# Building a Minibinder for a Cation Transporter, One Change at a Time

Target, a cation transporter (possibly one domain of it): MNLHQLNTEARAGHVDELNLIAIEGGDYLLEARVKGRAHPLDDARGKRLRVHSVEDARQLLQSLPLLSMNLVHWSVQDEMCGLGTHPEEDLKVPISQRSAW

Starting binder, a 93-residue minibinder: SPLSKEEQLRIFREVLAESPAGKEIVAKMYELGVSVVRLYRRIVEVYRRKYRDIAREYRRNEVKLARILVKIAIRRAERNGVESLFELLGLPQ

Predicted starting complex, target first:
């Protein structure tokens, strides 16, 4: 899913939440849950979209309607616990889609 | 602003009561002679550094940040065992 498709789904009211997923190196991936299914976001070249900060993600998303947005750390990054491949919502912390300044 | 000792104890007790690992953590604390306040402060110290992005996002709400960090730490005990949490915290064995 690209940002244009995400904007279309968000304006149609189909986006349940946005997840900003922390990865190694201090970067983040974006995931949209649309009609109960997880969709990773890709850049214009079809590669997984990477952002370098939470604020960079906010700038990319500023034209979208307000959505439920979360900061996510997967269990793989939380000590490699091995109880599940992607333990949903274990390290899922609500954040504002808009800048706090 | 720093939380009072009473607020720290309240936050920690509330989060422990919500977790199935709470009794095991309390038992381990008693075994090692680690006070509730010492364990709380060590959790917040370690997990604030481990999750700097969360700490930045909640920098203006110390109560909510403390609850989040304590919940994350207790979840480690739920998933990886109480020993794993205490080892990460570098507390005496």
């Amino acid at each position: 899913m690209n940002l244009h498709q995400l904007n279309t789904e968000a304006r149609a009211g189909h986006v349940d939440e946005l997840n900003l997923i922390a990865i190694e190196g201090g970067d983040y991936l974006l995931e949209a849950r649309v009609k109960g299914r997880a969709h990773p976001l890709d850049d214009a070249r079809g590669k997984r979209l990477r952002v370098h900060s939470v604020e960079d993600a906010r700038q990319l998303l500023q034209s979208l309607p307000l959505l439920s947005m979360n900061l996510v750390h997967w269990s793989v990054q939380d000590e490699m616990c091995g109880l599940g491949t992607h333990p949903e919502e274990d390290l899922k912390v609500p954040i504002s889609q808009r800048s706090a300044w | 602003s720093p939380l009072s000792k009473e607020e720290q104890l309240r936050i920690f007790r509330e989060v422990l009561a919500e977790s199935p690992a709470g009794k095991e953590i309390v038992a381990k604390m008693y075994e090692l002679g680690v006070s509730v306040v010492r364990l709380y402060r060590r959790i917040v110290e370690v997990y604030r550094r481990k999750y700097r992005d969360i700490a930045r996002e909640y920098r203006r709400n110390e109560v909510k940040l403390a609850r989040i960090l304590v919940k994350i730490a207790i979840r480690r005990a739920e998933r990886n065992g109480v020993e794993s949490l205490f080892e990460l915290l570098g507390l005496p064995q």

The site on the target is a mixed patch. L71, L91, V93, P94 and I95 supply greasy surface, and H73 sits among them with a ring that can both stack and hydrogen-bond. Charge lies around this core: R58 is positive, D90 is negative, and Y28 adds a polar hydroxyl.

The starting binder met this patch with two helices and a loop. From the loop, Y51 lay against the target's H73. In helix 4, D53 hydrogen-bonded to Y28 and H73 and touched L71, while I54 also leaned on H73. E57 formed a salt bridge with R58 and covered I95, and Y58 covered V93 while its side chain hydrogen-bonded to the backbone of P94. In helix 5, I68 met V93, I72 met L91, and both R75 and R79 reached D90.

Everything said here about structure and binding comes from computer prediction; nothing was measured in a laboratory. Each round below tried one or more changes on the working design, the best version so far.

## Round 1: R79T

This change replaced a long, positively charged arginine in the binder's helix 5 with a short, neutral threonine. The R79T variant's predicted binding to the target matched that of the working design, which stayed as it was.

R79 had formed a salt bridge with the target's D90. T79 carries no charge and made no lasting contact with the target. The likely reason so little changed is that this salt bridge, at the edge of the site, added little in this version of the binder. R75 still had its own hold on D90.

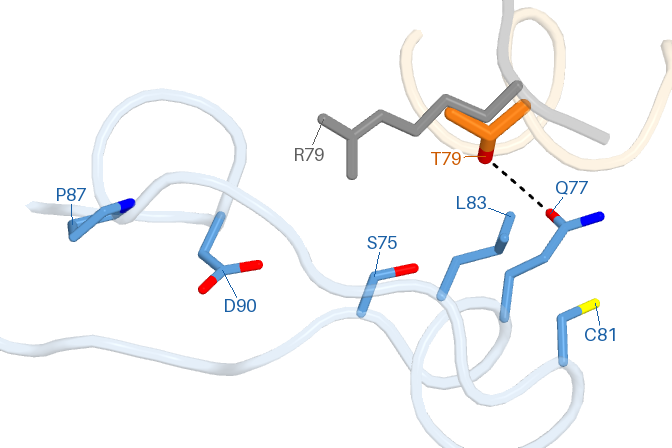
Close-up of R79T, with the old side chain in gray, the new one in orange and target residues including S75, Q77 and D90 in blue. The close-ups each come from a single predicted structure, whose polar contacts are dashed; the text follows the consensus of the predictions, so the two can differ.

## Round 2: I72Y

Here a greasy isoleucine in helix 5 became a tyrosine, which is larger, aromatic and tipped with a hydroxyl. The I72Y variant's affinity probably rose above that of the working design, so Y72 was carried forward.

I72 had touched only the target's L91. Y72 kept that contact, added V93, and hydrogen-bonded through its side chain to the backbone of L91. Nearby, R75 gave up D90 for a salt bridge with E88. A plausible reading is that tyrosine suits this spot because its ring covers more greasy surface while its hydroxyl can satisfy a polar backbone group.

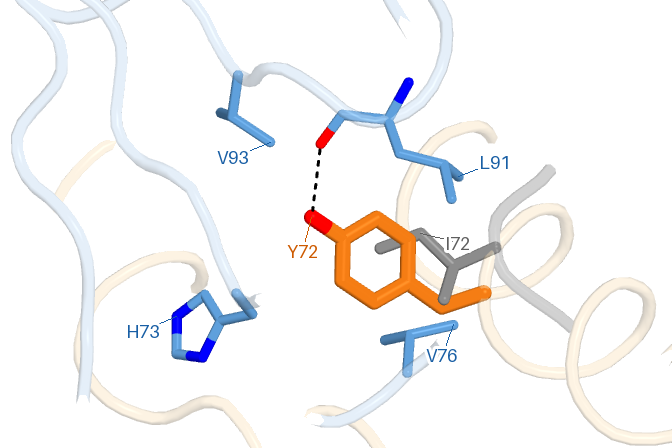
Close-up of I72Y, with the target's H73, V76, L91 and V93.

## Round 3: E57M, I68E and K71Y

Three changes came together: E57M in helix 4, and I68E and K71Y in helix 5. For this variant, the predicted strength of binding shrank by a large margin, and none of the three was kept.

In the working design, E57 paired with the target's R58 and covered I95, I68 rested on V93, and K71 had no steady partner. The variant gave no dependable placement on the target, so its new contacts can't be read. Methionine cannot pair with R58, and glutamate puts a charge against greasy V93, so either could plausibly hurt. The round cannot divide the blame.

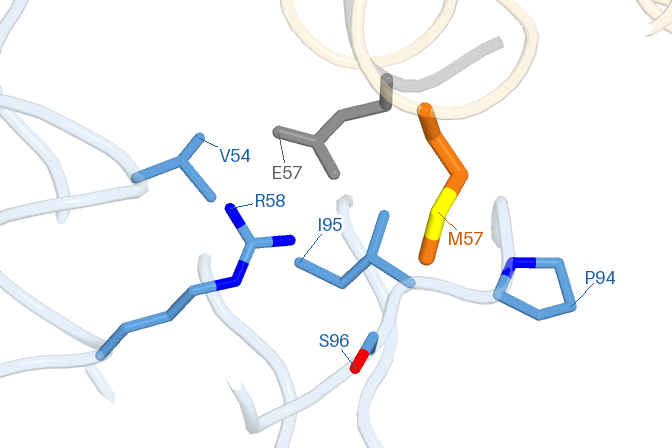
Close-up of E57M, the variant laid onto the earlier design's pose, with the target's V54, R58, P94, I95 and S96.

## Round 4: Y51F

This change removed only the hydroxyl from the loop tyrosine at position 51. The Y51F variant's binding to the target was predicted to parallel that of the working design, which kept its tyrosine.

Y51 had rested against the target's H73, and F51 did the same. The ring is probably what matters here, since it survived the change and the hydroxyl had no recorded partner. Elsewhere, R75 and R79 both lost salt bridges with E88, and R75 picked up a hydrogen bond to the backbone of E89, with no clear net effect.

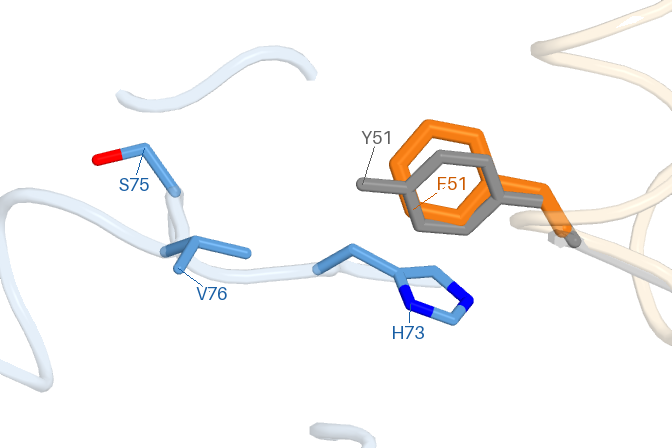
Close-up of Y51F, with the target's H73, S75 and V76.

## Round 5: Y58F and R79K

Y58F removed a hydroxyl in helix 4, and R79K swapped one positive side chain for another in helix 5. The double variant's affinity probably sank below that of the working design, and both changes were dropped.

Y58 had covered the target's V93 and hydrogen-bonded to the backbone of P94. F58 still covered V93 but lost that bond, as it must without a hydroxyl. K79 kept the salt bridge with E88 that R79 had made. I54 also lost its contact with V93. The missing hydrogen bond is the likelier cause, though neither change was tested alone.

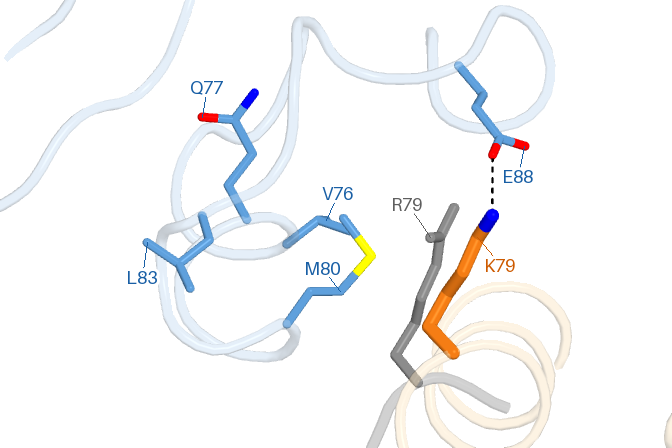
Close-up of R79K, with the target's V76, Q77, M80, L83 and E88.

## Round 6: D53P

This change put a proline in helix 4 in place of an aspartate at the heart of the contact. For the D53P variant, the predicted strength of binding shrank severely, and D53 stayed.

D53 had hydrogen-bonded to the target's Y28 and H73 and touched L71. With P53, the model found no trustworthy arrangement of the two proteins. Proline has no polar side chain to replace those bonds, and it tends to disturb helices. Either effect, or both, could explain the drop.

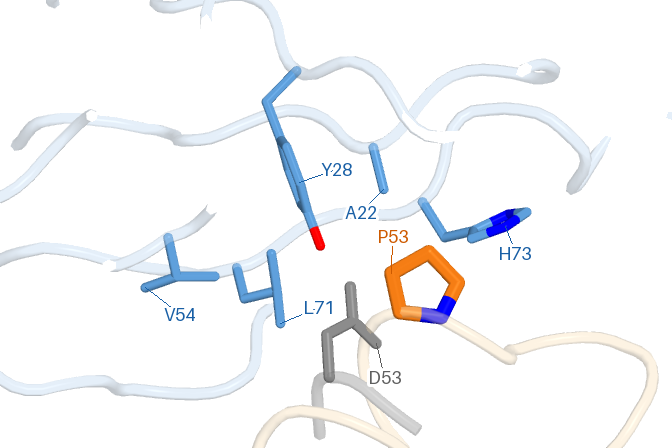
Close-up of D53P, with the target's A22, Y28, V54, L71 and H73.

## Round 7: E24R and I54V

E24R reversed a charge in helix 2, away from the target, and I54V trimmed a greasy side chain in helix 4. The double variant was predicted to outperform the working design, and both changes were carried forward.

The contacts don't explain the gain. R24, like E24 before it, had no steady contact with the target. I54 had lain against H73 and V93, whereas V54 only grazed L71, H73 and V93. Y72 lost its hydrogen bond to the backbone of L91 and its contact with V93, and R79 lost its salt bridge with E88. Which of the two changes helped is unknown.

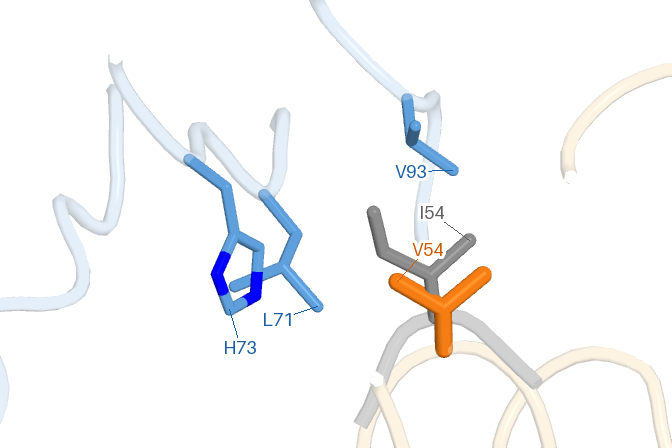
Close-up of I54V, with the target's L71, H73 and V93.

## Round 8: V37L, A66S and V70I

All three changes lay away from the target: V37L in helix 3, and A66S and V70I in helix 5. This variant's affinity probably rose above that of the working design, and all three were carried forward.

None of these positions touched the target before or after. The one change noted at the interface was that Y72 regained its contact with V93. Subtle shifts in how the binder's helices pack might have steadied that tyrosine, but this is a guess, and no single change can be credited.

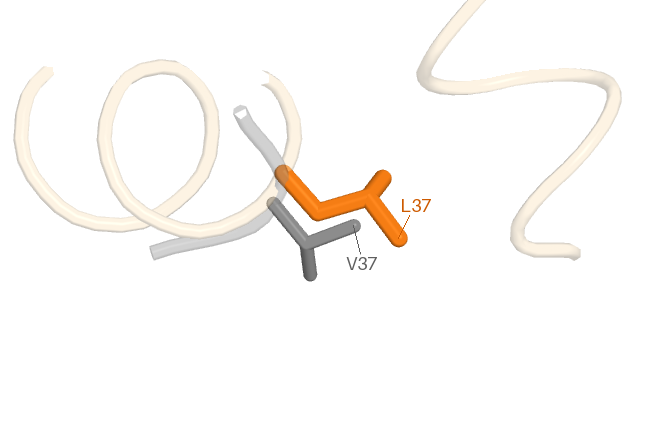
Close-up of V37L, where no target residue is close enough to be drawn.

## Round 9: Y72L

This change replaced the helix 5 tyrosine with leucine, which is greasy but smaller and has no hydroxyl. For the Y72L variant, the strength of binding was predicted to shrink, and Y72 stayed.

By now Y72 touched the target's H73, L91 and V93. L72 held on to L91 and met D90, but lost H73 and V93. K71 let go of L91, and R75 exchanged its hydrogen bond to the backbone of H73 for one to the backbone of E89. D53 and R75 gained contacts with Y28 and D90, which evidently did not compensate. Leucine is probably too small and too purely greasy to do tyrosine's job here.

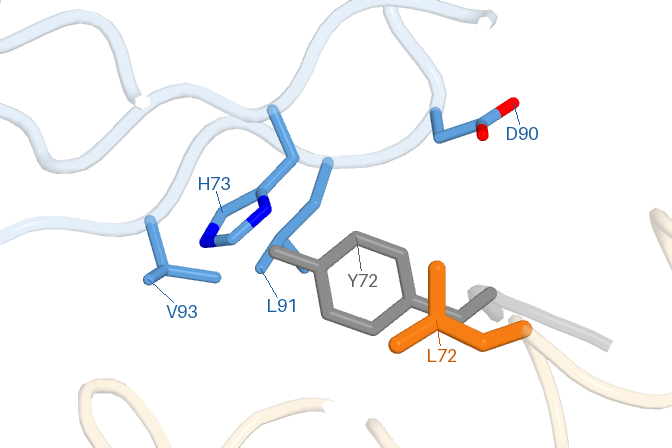
Close-up of Y72L, with the target's H73, D90, L91 and V93.

## Round 10: G22A and R79K

G22A added a methyl group in helix 2, away from the target, and R79K again exchanged arginine for lysine in helix 5. The double variant was predicted to underperform the working design, and neither change was kept.

R79 now made salt bridges with both D78 and D90 of the target. K79 had only faint contact with S75 and D90, and R75 lost its hydrogen bond to the backbone of H73. Arginine's broader charged group may be better at serving two acids at once. Still, G22A came along too, and its share is unknown.

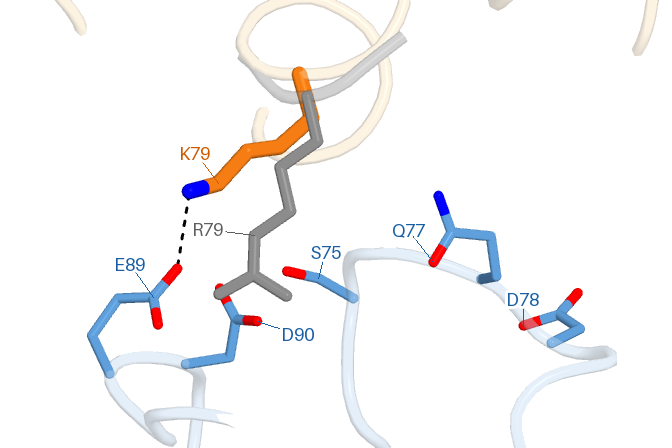
Close-up of R79K, with the target's S75, Q77, D78, E89 and D90.

## Round 11: E57D and R79L

E57D shortened an acidic side chain in helix 4, and R79L replaced a positive charge in helix 5 with a greasy group. This variant's affinity probably sank far below that of the working design, which was left unchanged.

E57 had paired with the target's R58 and covered I95, while R79 had paired with D78 and D90. No reliable complex emerged for the variant. Aspartate keeps the charge but has less reach, and leucine cannot pair with acids at all. Both losses are plausible causes, and the round does not separate them.

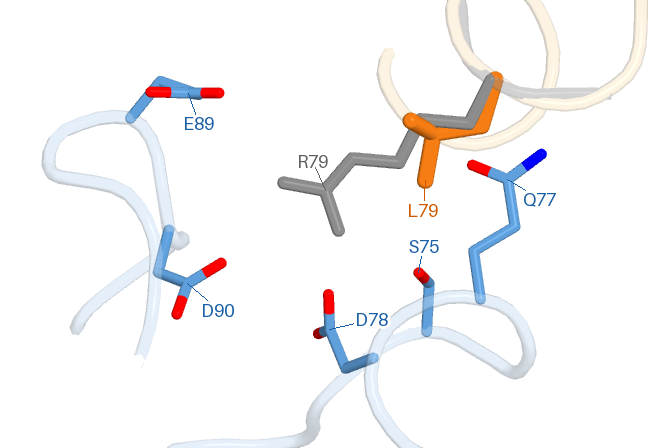
Close-up of R79L, the variant laid onto the earlier design's pose, with the target's S75, Q77, D78, E89 and D90.

## Round 12: D53N, Y58N and R75Q

Three contact residues changed together: D53N and Y58N in helix 4, and R75Q in helix 5. For this variant, the predicted strength of binding fell sharply, and all three changes were dropped.

The working design used D53 to bond with the target's Y28 and H73, Y58 to cover V93 and reach the backbone of P94, and R75 to reach the backbone of H73 and touch S75. The variant could not be placed on the target with any certainty. Asparagine at 58 gives up an aromatic ring, and the other two changes remove charge. Their separate costs can't be told apart.

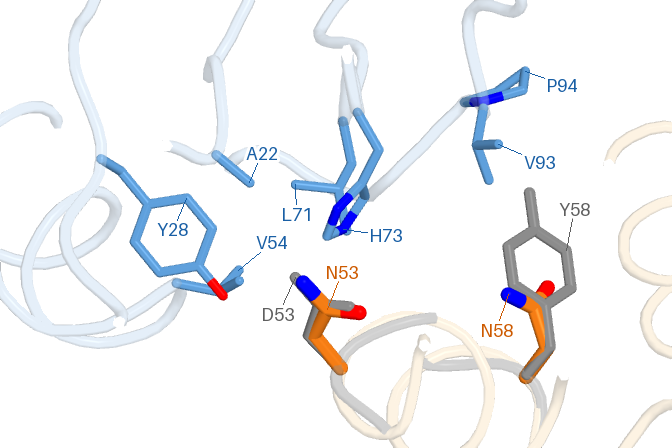
Close-up of D53N and Y58N, the variant laid onto the earlier design's pose, with target residues including Y28, L71, H73, V93 and P94.

## Round 13: K71Q and Y72L

This round paired Y72L with K71Q, its neighbor in helix 5, which traded a charged side chain for a neutral polar one. The double variant's binding was predicted to fall short of the working design's, and both changes were set aside.

K71 had rested against the target's L91, but Q71 found no steady contact. L72 kept L91 and lost H73 and V93. The binder also shifted on the target, and R75 lost its bond to the backbone of H73. Since Y72L alone was already predicted to be worse, it probably accounts for some of the loss; the part played by K71Q is unclear.

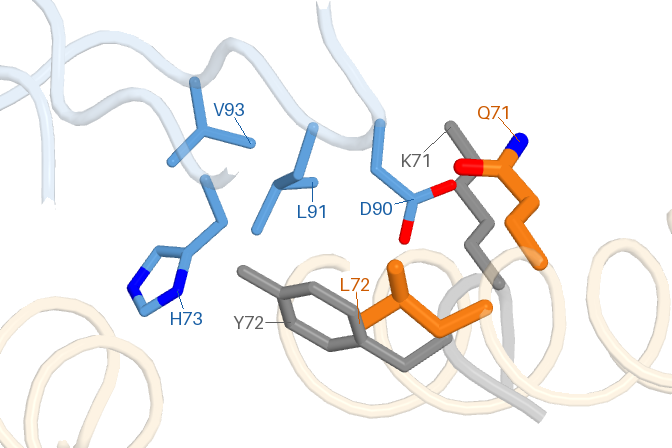
Close-up of Y72L and K71Q, with the target's H73, D90, L91 and V93.

## Round 14: Y72F

This change kept the aromatic ring at position 72 and removed only its hydroxyl. The Y72F variant's affinity probably sank far below that of the working design, so the tyrosine stayed once more.

F72 still covered the target's L91 and V93 but lost H73. K71 let go of L91, and R75 lost its hydrogen bond to the backbone of H73. The hydroxyl therefore seems to matter, perhaps by suiting the polar surroundings near H73. Even so, the working design showed no hydrogen bond from it, and the contacts don't fully account for so large a drop.

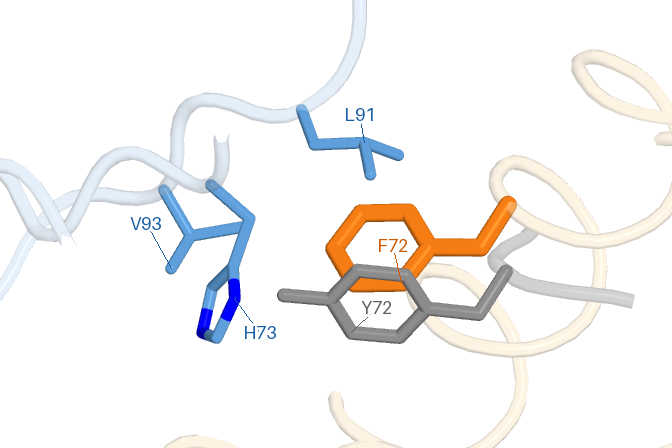
Close-up of Y72F, with the target's H73, L91 and V93.

## Round 15: E57R

This single change reversed the charge at position 57 in helix 4. For the E57R variant, the strength of binding was predicted to shrink drastically, and E57 was retained.

E57 had formed a salt bridge with the target's R58 and covered I95. With R57, the prediction offered no believable docked arrangement. The simplest inference is repulsion: two positive side chains would face each other where opposite charges had paired.

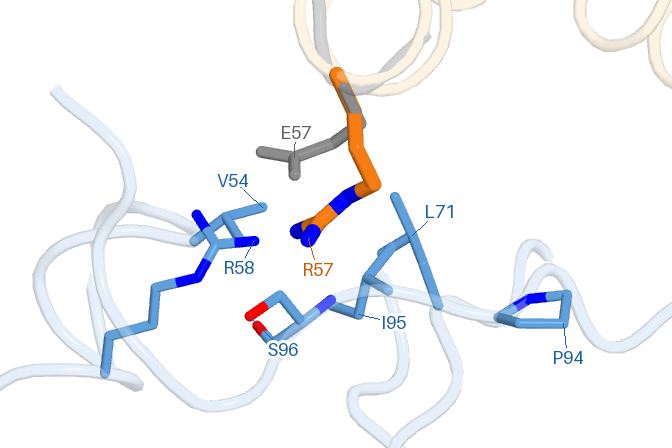
Close-up of E57R, the variant laid onto the earlier design's pose, with target residues including V54, R58, L71, P94 and I95.

## Round 16: E57R and I68Y

E57R returned, now with I68Y, which put a bulky aromatic in place of isoleucine in helix 5. The double variant was predicted to bind far less well than the working design, and neither change was adopted.

I68 had rested on the target's V93, and E57 had its usual partners, R58 and I95. Again no credible complex was predicted. E57R alone had already been predicted to do this badly, so the result says little about tyrosine at position 68.

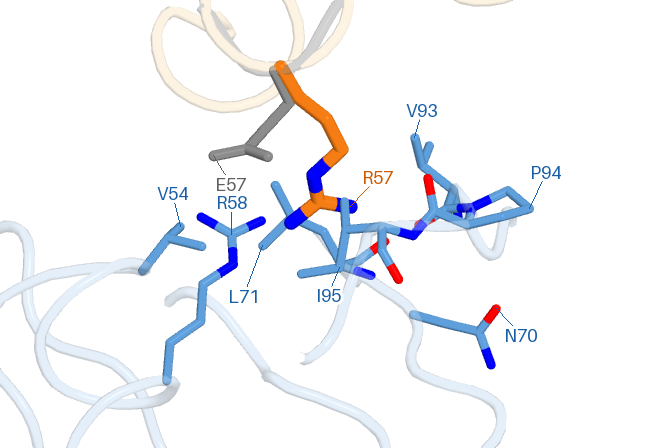
Close-up of E57R, the variant laid onto the earlier design's pose, with target residues including R58, L71, V93, P94 and I95.

## The final design

The best design overall was the one reached in Round 8. It carries E24R, V37L, I54V, A66S, V70I and I72Y, and is predicted to bind far better than the starting binder, through a confidently modelled interface.

Final binder: SPLSKEEQLRIFREVLAESPAGKRIVAKMYELGVSVLRLYRRIVEVYRRKYRDVAREYRRNEVKLSRILIKYAIRRAERNGVESLFELLGLPQ

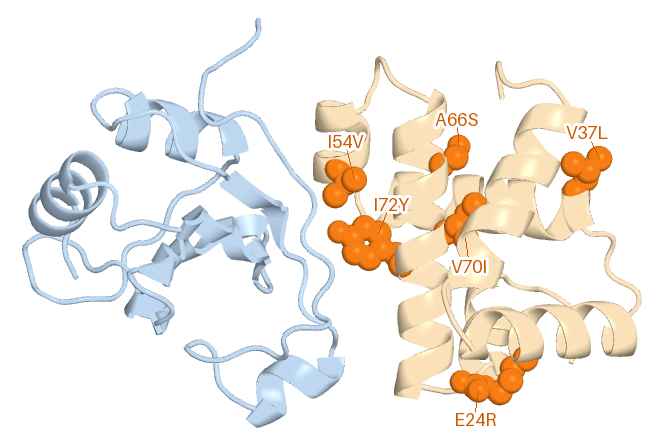
The whole final complex, with the target in pale blue, the binder in pale orange and the side chains that differ from the start shown as orange spheres.

## What this target wants from a binder

The predictions favor a binder that matches charge at the rim and covers the greasy center with side chains that can also handle polar neighbors.

Position 57 gives one of the clearest lessons. It needs an acid facing the target's R58, and glutamate, which also covers I95, is the only residue that held up. Arginine there should be avoided. Position 53 favors aspartate, which bonds to Y28 and H73; proline was ruinous, and asparagine failed only in company with other changes.

Position 72 wants tyrosine. It was predicted to improve on isoleucine, while leucine and phenylalanine both fell short of it, so neither grease nor an aromatic ring is enough alone. At 51, an aromatic ring against H73 appears sufficient, with or without a hydroxyl.

Other positions call for more caution. Tyrosine at 58 covers V93 and bonds to the backbone of P94, and isoleucine at 68 also covers V93, but their replacements were only tried alongside other changes. The same holds for R75, which reaches the backbone of H73. At 79, threonine cost little in the starting design. Later, arginine paired with D78 and D90, and the variants that replaced it did worse, always with a second change present.

Finally, residues that never touch the target deserve attention. Changes in helices 2, 3 and 5 accompanied predicted gains that the contacts could not explain, so the binder's own packing may matter as well as its contact surface.